Biochemist: How does a binder grip a hydrophobic patch bordered by both acidic and basic side chains? That is the problem at this site on phosphopantetheine adenylyltransferase from Stenotrophomonas maltophilia.

The target sequence is: MTVANRRIAVYPGTFDPITNGHIDLVSRAAPLFEKVVVGVAQSPSKGPALPLEQRVQLARGALGHHGNVEVIGFDTLLAHFVRSVQGGVLLRGLRAVSDFEYEFQMASMNRHLIPEVETLFLTPAEQHSFISSSLVREIARLGGDVSGFVPAAVLEALRKVREAKAAQS

The starting nanobody is: QWQLVESGGGLVQAGGSLRLSCTASGFDIRYNEMGWYRQTAGNEREWVAFIALGGTTIYADSVKGRFTISRDNAKNTVYLQMNSLKPEDTAVYYCAAFDPRIDRISWGQGTPVTVSS

The two are predicted to dock like this:
């Protein structure tokens, strides 16, 4: 069960929420691999705005048209998750020079922790304006319009979070 | 490490213009999402404008068509051009930077703007 398959790519993240940038990365990765596993991390220390189960379902809705993409939630260490799905490639997005330094350090660390797995970086498509999940959450919290950056189902989910918090006032 | 210093606030008559500046140190603004907020006494900070990494700008409805966010990468500075100012634009204006490493917003100290009628 320790055999890494280089035709299986794993794309891990919190996806709180999944954005058009994430979807673009998967759409460009899907034709390159036999299988792409989108790993949705529990991330309890980050205090996600959306529960894990909802983040998984939103990602499945956004990515379900790809025949070779599977979305799986996980609450274990990343190395354990990658091995559990026989991943041989770890996919990361690279948005900026400052991302490169952080991502290079993480890739170097992962080489020690899961030496059988290669890290590959994809850059964003030029035409997508890149807005982080953090900024999406902030604009939505303040009642702003993020419809250009996320799928409609995500927009509705964020609206419900805002409405629930207002009712608790 | 990250520091944001706002300037350019002051007193202006209704219908006038001001340009706010926010100079960053400790990071490169071209690779970070940047924005402006404002706050009046007794209220929560409200969003004014954001500029995304690719240069897309996003504005609150109350300022669309009157305010423009922009950046000068050579000076590591973000601007807010405020035109057709109204008394309701009176607030302390804060520069914000989104730090993707810690998923948090870094704030400046604020620059006060007063629009008199």
């Amino acid at each position: 069960m320790t055999v890494a398959n280089r035709r299986i790519a794993v794309y891990p993240g919190t996806f709180d929420p999944i954005t058009n940038g994430h979807i673009d990365l998967v759409s460009r990765a899907a034709p390159l691999f036999e299988k792409v596993v989108v790993g949705v991390a529990q991330s309890p220390s980050k205090g996600p705005a959306l529960p894990l189960e909802q983040r998984v379902q939103l990602a499945r809705g956004a990515l379900g048209h790809h025949g070779n993409v599977e979305v799986i939630g996980f609450d274990t260490l990343l190395a354990h998750f990658v091995r559990s799905v026989q991943g041989g490639v770890l996919l990361r997005g690279l948005r900026a020079v400052s991302d490169f330094e952080y991502e290079f350090q993480m890739a170097s660390m992962n080489r020690h922790l899961i030496p059988e797995v290669e890290t590959l970086f994809l850059t964003p498509a030029e035409q997508h304006s890149f807005i982080s999940s953090s900024l999406v959450r902030e604009i939505a919290r303040l009642g702003g319009d993020v419809s250009g950056f996320v799928p409609a189902a995500v927009l509705e989910a964020l609206r419900k979070v805002r409405e629930a918090k207002a009712a608790q006032s | 490490q990250w520091q944001l210093v706002e300037s350019g606030g002051g007193l202006v008559q209704a219908g006038g213009s001001l340009r706010l500046s926010c100079t960053a140190s400790g990071f490169d603004i071209r690779y970070n999402e940047m924005g402006w907020y404002r706050q009046t006494a007794g209220n929560e900070r409200e969003w004014v404008a954001f500029i995304a990494l690719g240069g897309t700008t996003i504005y609150a409805d109350s300022v669309k068509g009157r305010f423009t966010i922009s950046r000068d990468n050579a000076k590591n500075t973000v601007y807010l051009q405020m035109n057709s100012l109204k008394p309701e634009d009176t607030a302390v204006y804060y520069c914000a930077a989104f730090d993707p490493r810690i998923d948090r917003i870094s704030w400046g100290q604020g620059t006060p703007v007063t629009v008199s009628s």

Structural biologist: Every structure and binding outcome here is computed rather than measured. Numbering runs sequentially along each chain, not by an antibody scheme. At the start, binder W47, F50 and I58 cover the patch formed by target I131, L135, I139, L142 and F149.

Biochemist: Should R101H with I105K, both in CDR3, bind better or worse than the starting design?

Structural biologist: It should bind better, and becomes the current lead. Binder R101 has no steady contact, whereas H101 hydrogen-bonds to target D99 and rests against Y102. Binder I105 only leans on target E138, while K105 forms a salt bridge with it, despite target R141 nearby. Either change could supply the gain.

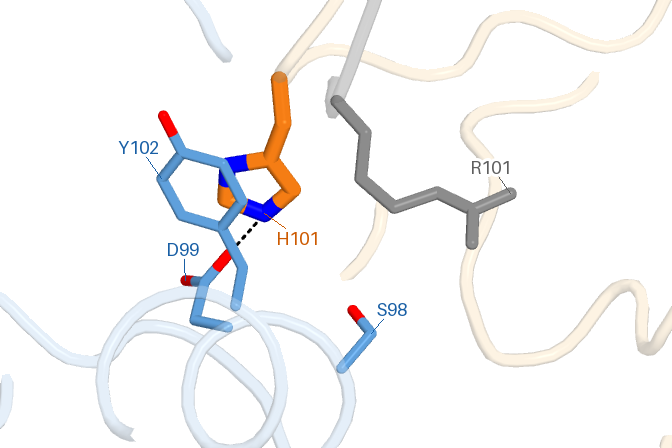
R101H near target S98, D99 and Y102, with the old side chain gray, the new one orange and target residues blue. Each close-up shows one of several predicted models, with close polar atoms joined by dashes; only those that persist from model to model count as bonds in the text.

Biochemist: Would T56V with H101S count as affinity-maturing?

Structural biologist: No, predicted affinity falls, so the lead stays. In CDR2, valine lacks threonine's hydroxyl and loses the hydrogen bond to the target H128 backbone. Binder S101 still touches target Y102 but no longer bonds to D99. Both polar losses may matter.

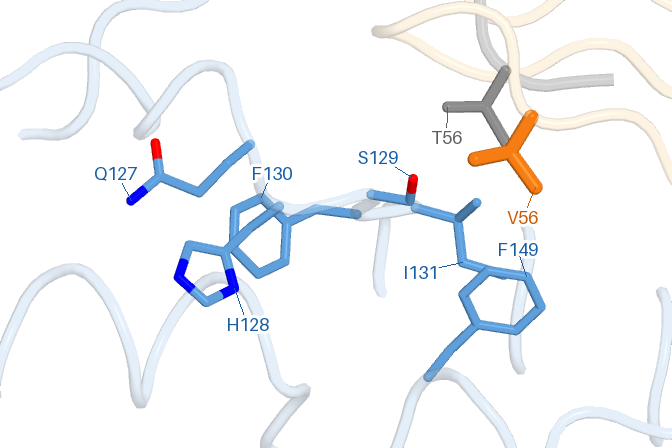
T56V beside target H128, S129, I131 and F149.

Biochemist: What does Y31R do for target engagement?

Structural biologist: Engagement is predicted to strengthen, and this becomes the lead. In CDR1, Y31 lies against target S98, while R31 forms a salt bridge with target E101. This change comes alone, so it earns the credit, probably through that charge pairing.

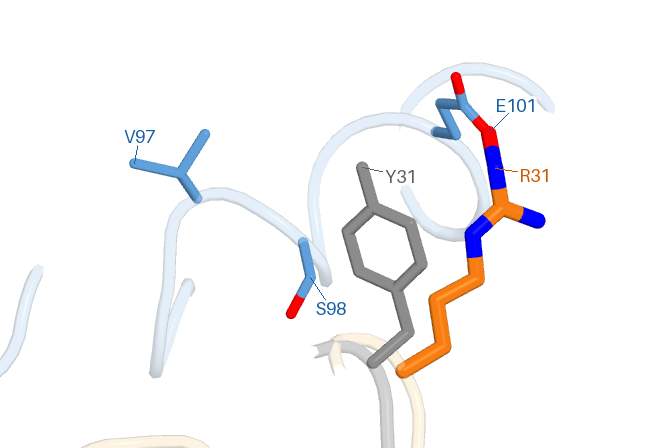
Y31R beside target V97, S98 and E101.

Biochemist: Should I worry about F98Y with D103E, or welcome it?

Structural biologist: Predicted binding is about the same, and the lead stays. Both CDR3 residues switch partners. Binder position 98 moves from target E138 to S134, and E103 trades bonds to target S134 and R137 for a salt bridge with K46. The new contacts may offset those lost.

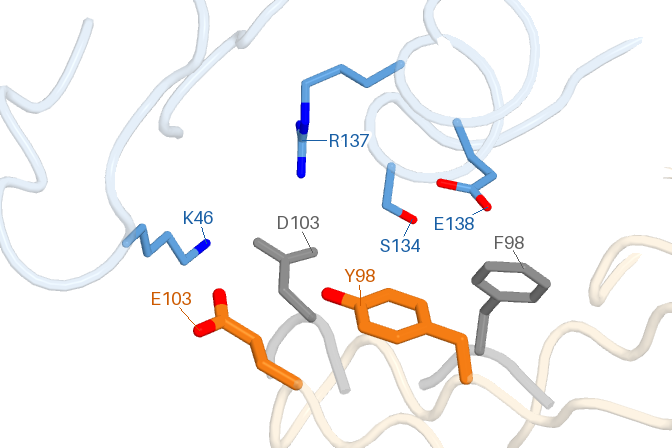
D103E and F98Y among target K46, S134, R137 and E138.

Biochemist: What's the verdict on R31Q with D103L?

Structural biologist: Strongly unfavorable, with far weaker predicted binding. The changes remove the charges that pair with target E101 and R137. The variant cannot be placed reliably on the target, so its contacts are unknown and blaming those lost bridges is an inference.

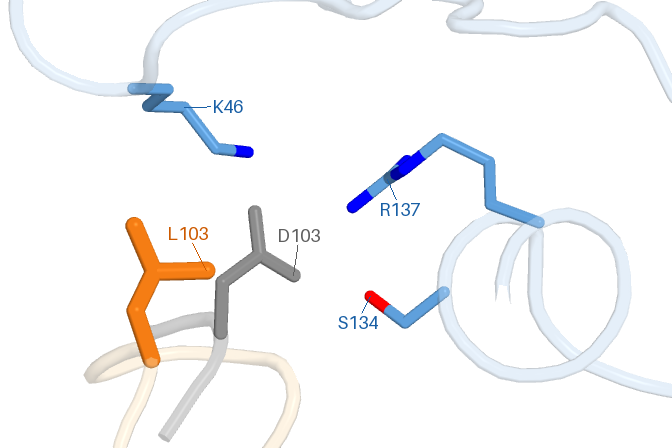
D103L laid onto the earlier design's pose, near target K46, S134 and R137.

Biochemist: How does L53E with H101R compare with the current lead?

Structural biologist: It is predicted to underperform. In CDR2, L53 only grazes the target, while E53 pairs with target R95 but sits near D99. Binder R101 does the reverse, bridging to D99 while approaching R95. With opposite target charges this close, each attraction may bring a repulsion.

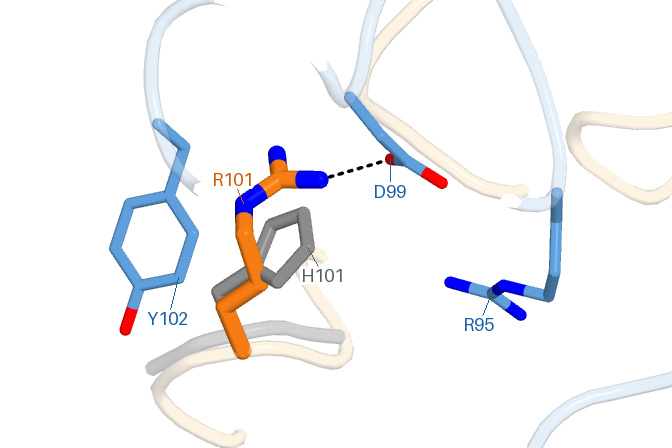
H101R beside target R95, D99 and Y102.

Biochemist: Is R31Y with G54N a design to keep?

Structural biologist: No, it is expected to bind worse. Binder Y31 hydrogen-bonds to target E101 but cannot form arginine's salt bridge. In CDR2, N54 bonds to the target F130 backbone, replacing glycine's backbone bond to H128. Undoing the earlier gain at position 31 plausibly explains the decline, leaving asparagine's effect unclear.

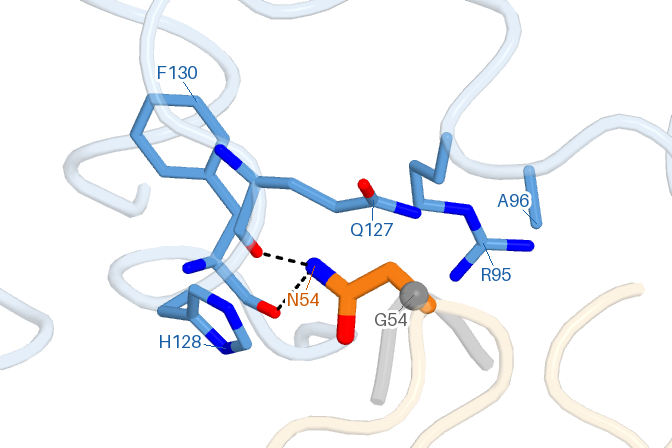
G54N near target R95, H128 and F130.

Biochemist: Would E33D with F98L mature affinity?

Structural biologist: Yes, predicted affinity rises, and both changes join the lead. In CDR1, the shorter D33 keeps a hydrogen bond to target S132 and contact with L135, but loses the bond to the S132 backbone. Binder L98 meets target E138 as phenylalanine does. Smaller side chains may fit more easily, but the contacts don't explain the gain.

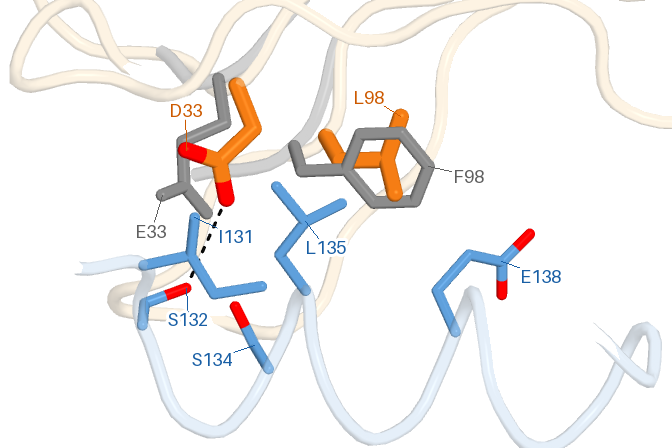
E33D and F98L beside target S132, L135 and E138.

Biochemist: What should I58L mean for engagement?

Structural biologist: No real change is predicted, so the lead keeps I58. Both isomers contact target I139 and F149 from CDR2, and leucine adds I131. The patch seems to accept either aliphatic shape.

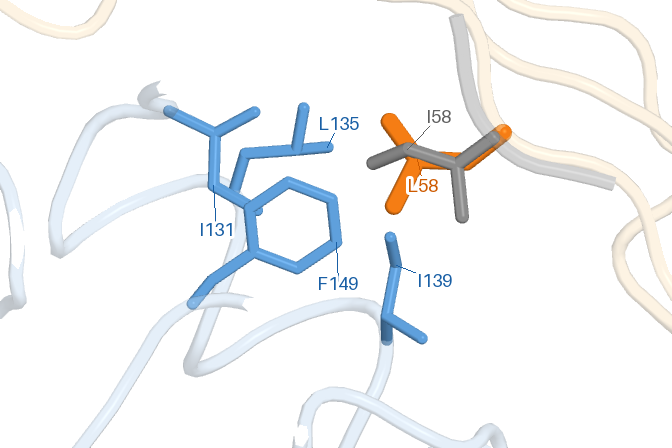
I58L against target I131, L135, I139 and F149.

Biochemist: Is L53E with T56Y cause for concern or for hope?

Structural biologist: Concern, as binding is predicted to worsen greatly. Binder E53 turns simple contact with target R95 into a salt bridge and bonds to S98, but again approaches the acidic D99. Binder Y56 still contacts target I131 and F149, yet loses threonine's hydrogen bonds to the backbone of H128, S129 and F130. Binder R30 also loses its backbone bond to target S98. The losses apparently outweigh the additions.

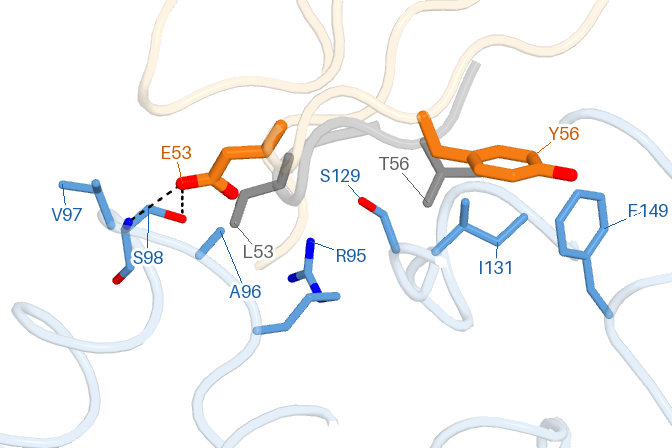
T56Y and L53E among target R95, S98, S129, I131 and F149.

Biochemist: And the verdict on G55Q with T56Q?

Structural biologist: Unfavorable, with weaker predicted binding. Binder position 55 only brushes target H128 either way. Q56 lies against the target loop without threonine's backbone bonds, suggesting that polarity alone is insufficient and glutamine may be too long.

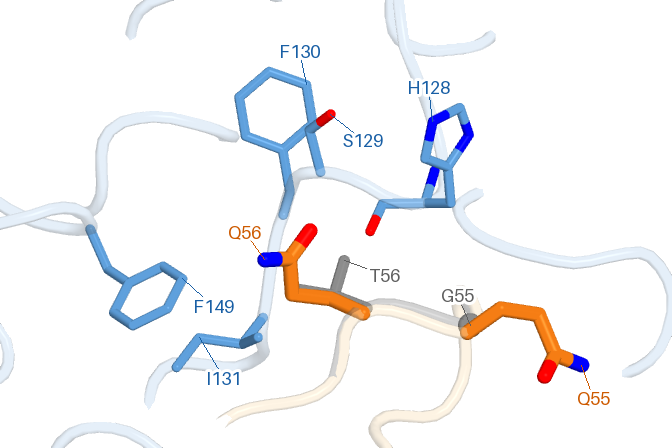
T56Q and G55Q near target H128, S129, F130 and I131.

Biochemist: How does T56S with K105D measure up?

Structural biologist: It is predicted to fall far below the lead. Binder S56 keeps the bond to the target F130 backbone, but loses the others and the packing against I131 and F149, perhaps for want of threonine's methyl. Binder D105 loses the salt bridge to target E138 and finds no stable partner. Either loss could dominate.

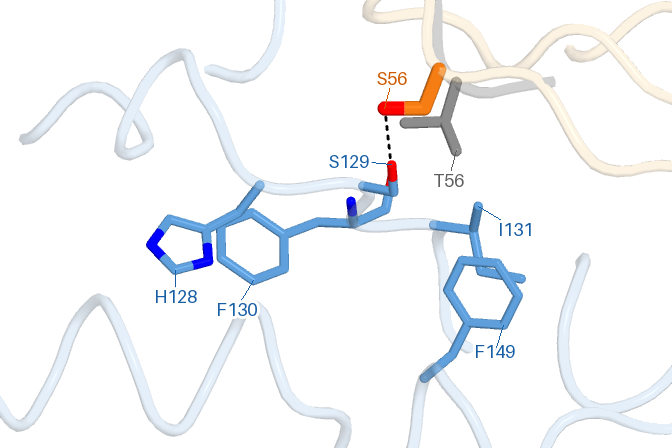
T56S beside target H128, F130, I131 and F149.

Biochemist: Should L53N with I58M bind better or worse than the lead?

Structural biologist: Worse, by prediction. Binder N53 exchanges contact with target R95 for hydrogen bonds to S98 and D99, and M58 spreads further across the patch, to target I131 and L135. However, binder R31 loses its bridge to target E101, which may cost more than the new contacts return.

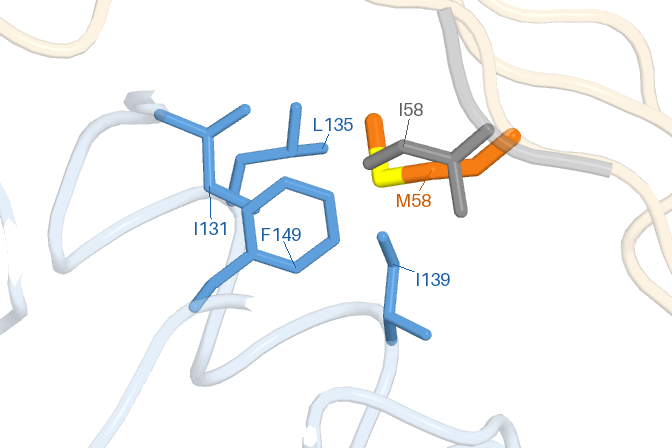
I58M against target I131, L135, I139 and F149.

Biochemist: Does G55H with P100Y qualify as affinity maturation?

Structural biologist: No, it erodes predicted affinity. Binder H55 makes no lasting contact where glycine skims target H128. In CDR3, P100 hardly reaches the target, whereas Y100 hydrogen-bonds to R95 and D99. These contacts don't explain the decline, though replacing glycine and proline could disturb the loops' shapes.

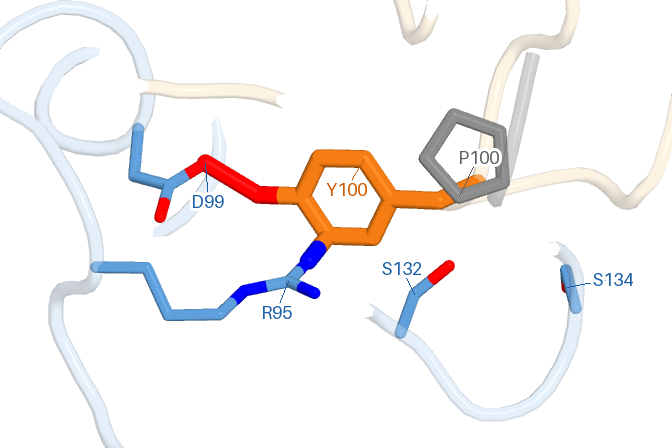
P100Y near target R95, D99, S132 and S134.

Biochemist: What happens to engagement with G54A and D103G?

Structural biologist: It is predicted to stay level, and neither change is kept. Binder A54 settles against target R95, which glycine only grazes, and makes a backbone bond to H128. Binder G103 gives up the bridge to target R137. Either that bridge is dispensable or alanine compensates.

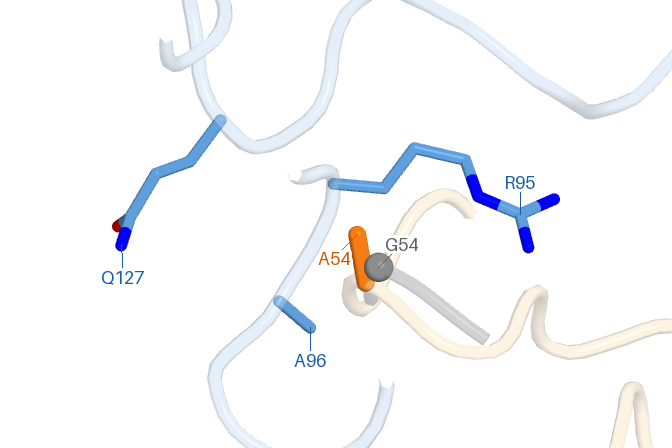
G54A beside target R95, A96 and Q127.

Biochemist: Should I be wary of I58Y, or optimistic?

Structural biologist: Wary, because predicted binding drops sharply. Tyrosine touches target I131 and F149 but loses I139, and binder T56 loses its bonds to the target H128 and F130 backbone. This change alone is responsible, perhaps because the bulky ring displaces the neighboring part of CDR2.

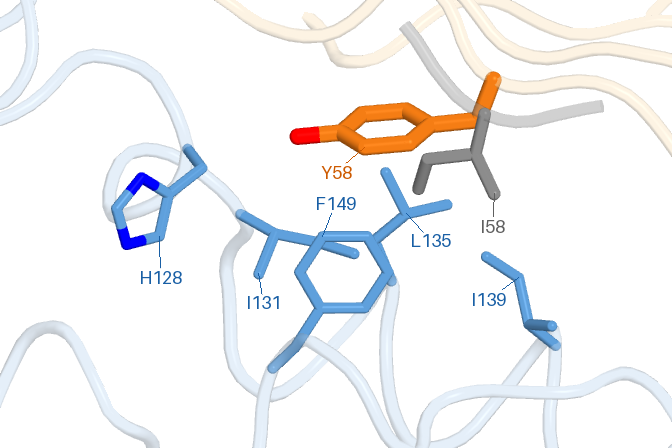
I58Y among target H128, I131, I139 and F149.

Biochemist: What's your verdict on T57G with K105A?

Structural biologist: Very unfavorable, with much weaker predicted binding and no trustworthy placement on the target. Alanine cannot reproduce lysine's bridge to target E138. Binder T57 has no steady contact to lose, but glycine could loosen CDR2. Both explanations are tentative.

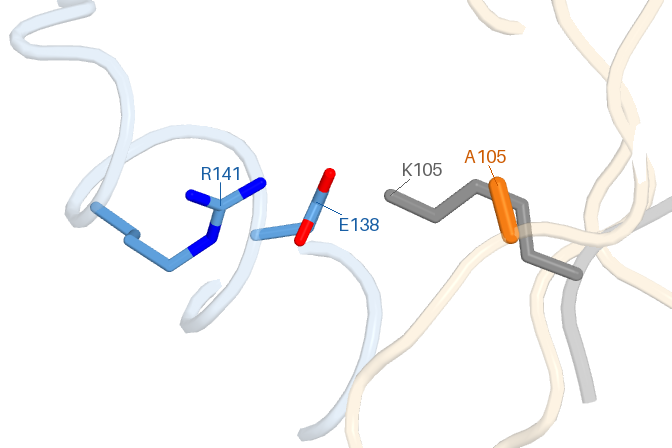
K105A near target E138 and R141.

Biochemist: How does L53I with I102T fare against the current lead?

Structural biologist: It is predicted to outperform it, and takes over. Binder L53 rests on target R95, while I53 only skims that residue and its neighbors. Position 102 in CDR3 has no steady contact before or after. Binder K105 gains packing against target E138, but the contacts offer no clear explanation.

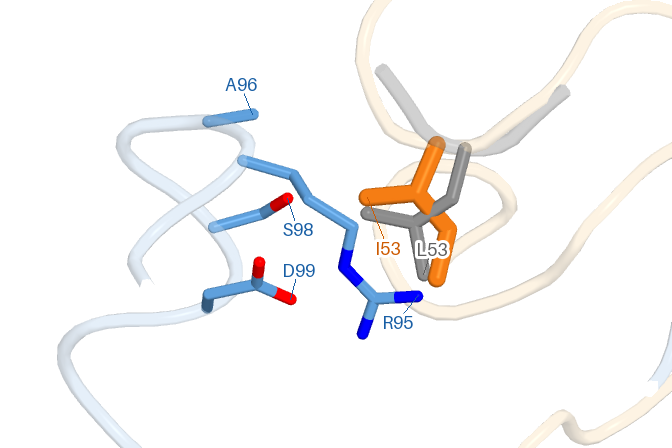
L53I near target R95, A96, S98 and D99.

Biochemist: Which design is best overall?

Structural biologist: That one, carrying Y31R, E33D, L53I, F98L, R101H, I102T and I105K. Its predicted binding is far better than the starting design's, and its interface is modelled with confidence.

Its sequence is: QWQLVESGGGLVQAGGSLRLSCTASGFDIRRNDMGWYRQTAGNEREWVAFIAIGGTTIYADSVKGRFTISRDNAKNTVYLQMNSLKPEDTAVYYCAALDPHTDRKSWGQGTPVTVSS

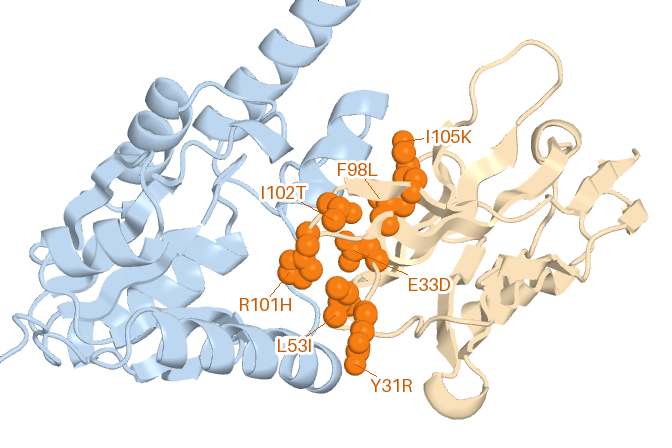
The final complex, with the target pale blue, the binder pale orange and side chains that differ from the start as orange spheres.

Biochemist: So what does this target want from a binder?

Structural biologist: The predictions favor a hydrophobic center with well-placed polar contacts around it. Binder W47 and F50 cover target L135, I139 and L142, and binder Y37 bonds to target E138, though none of the three is varied. Binder position 58 suits isoleucine or leucine. Position 56 appears to suit threonine, which both bonds to the target loop's backbone and packs beside it. Every replacement there fares worse, although always alongside another change.

Around that center, the predictions favor binder R31 facing target E101 and, on the evidence of paired changes, K105 facing target E138 and H101 against target Y102. Binder D33 with L98, and I53 with T102, are supported only as pairs, while position 103 seems more forgiving.

They argue against tyrosine at binder position 58, glutamate at 53 near target D99, and removing the positive charge at 31 or 105. They also disfavor adding contacts at the expense of the T56 backbone bonds or the R31 salt bridge.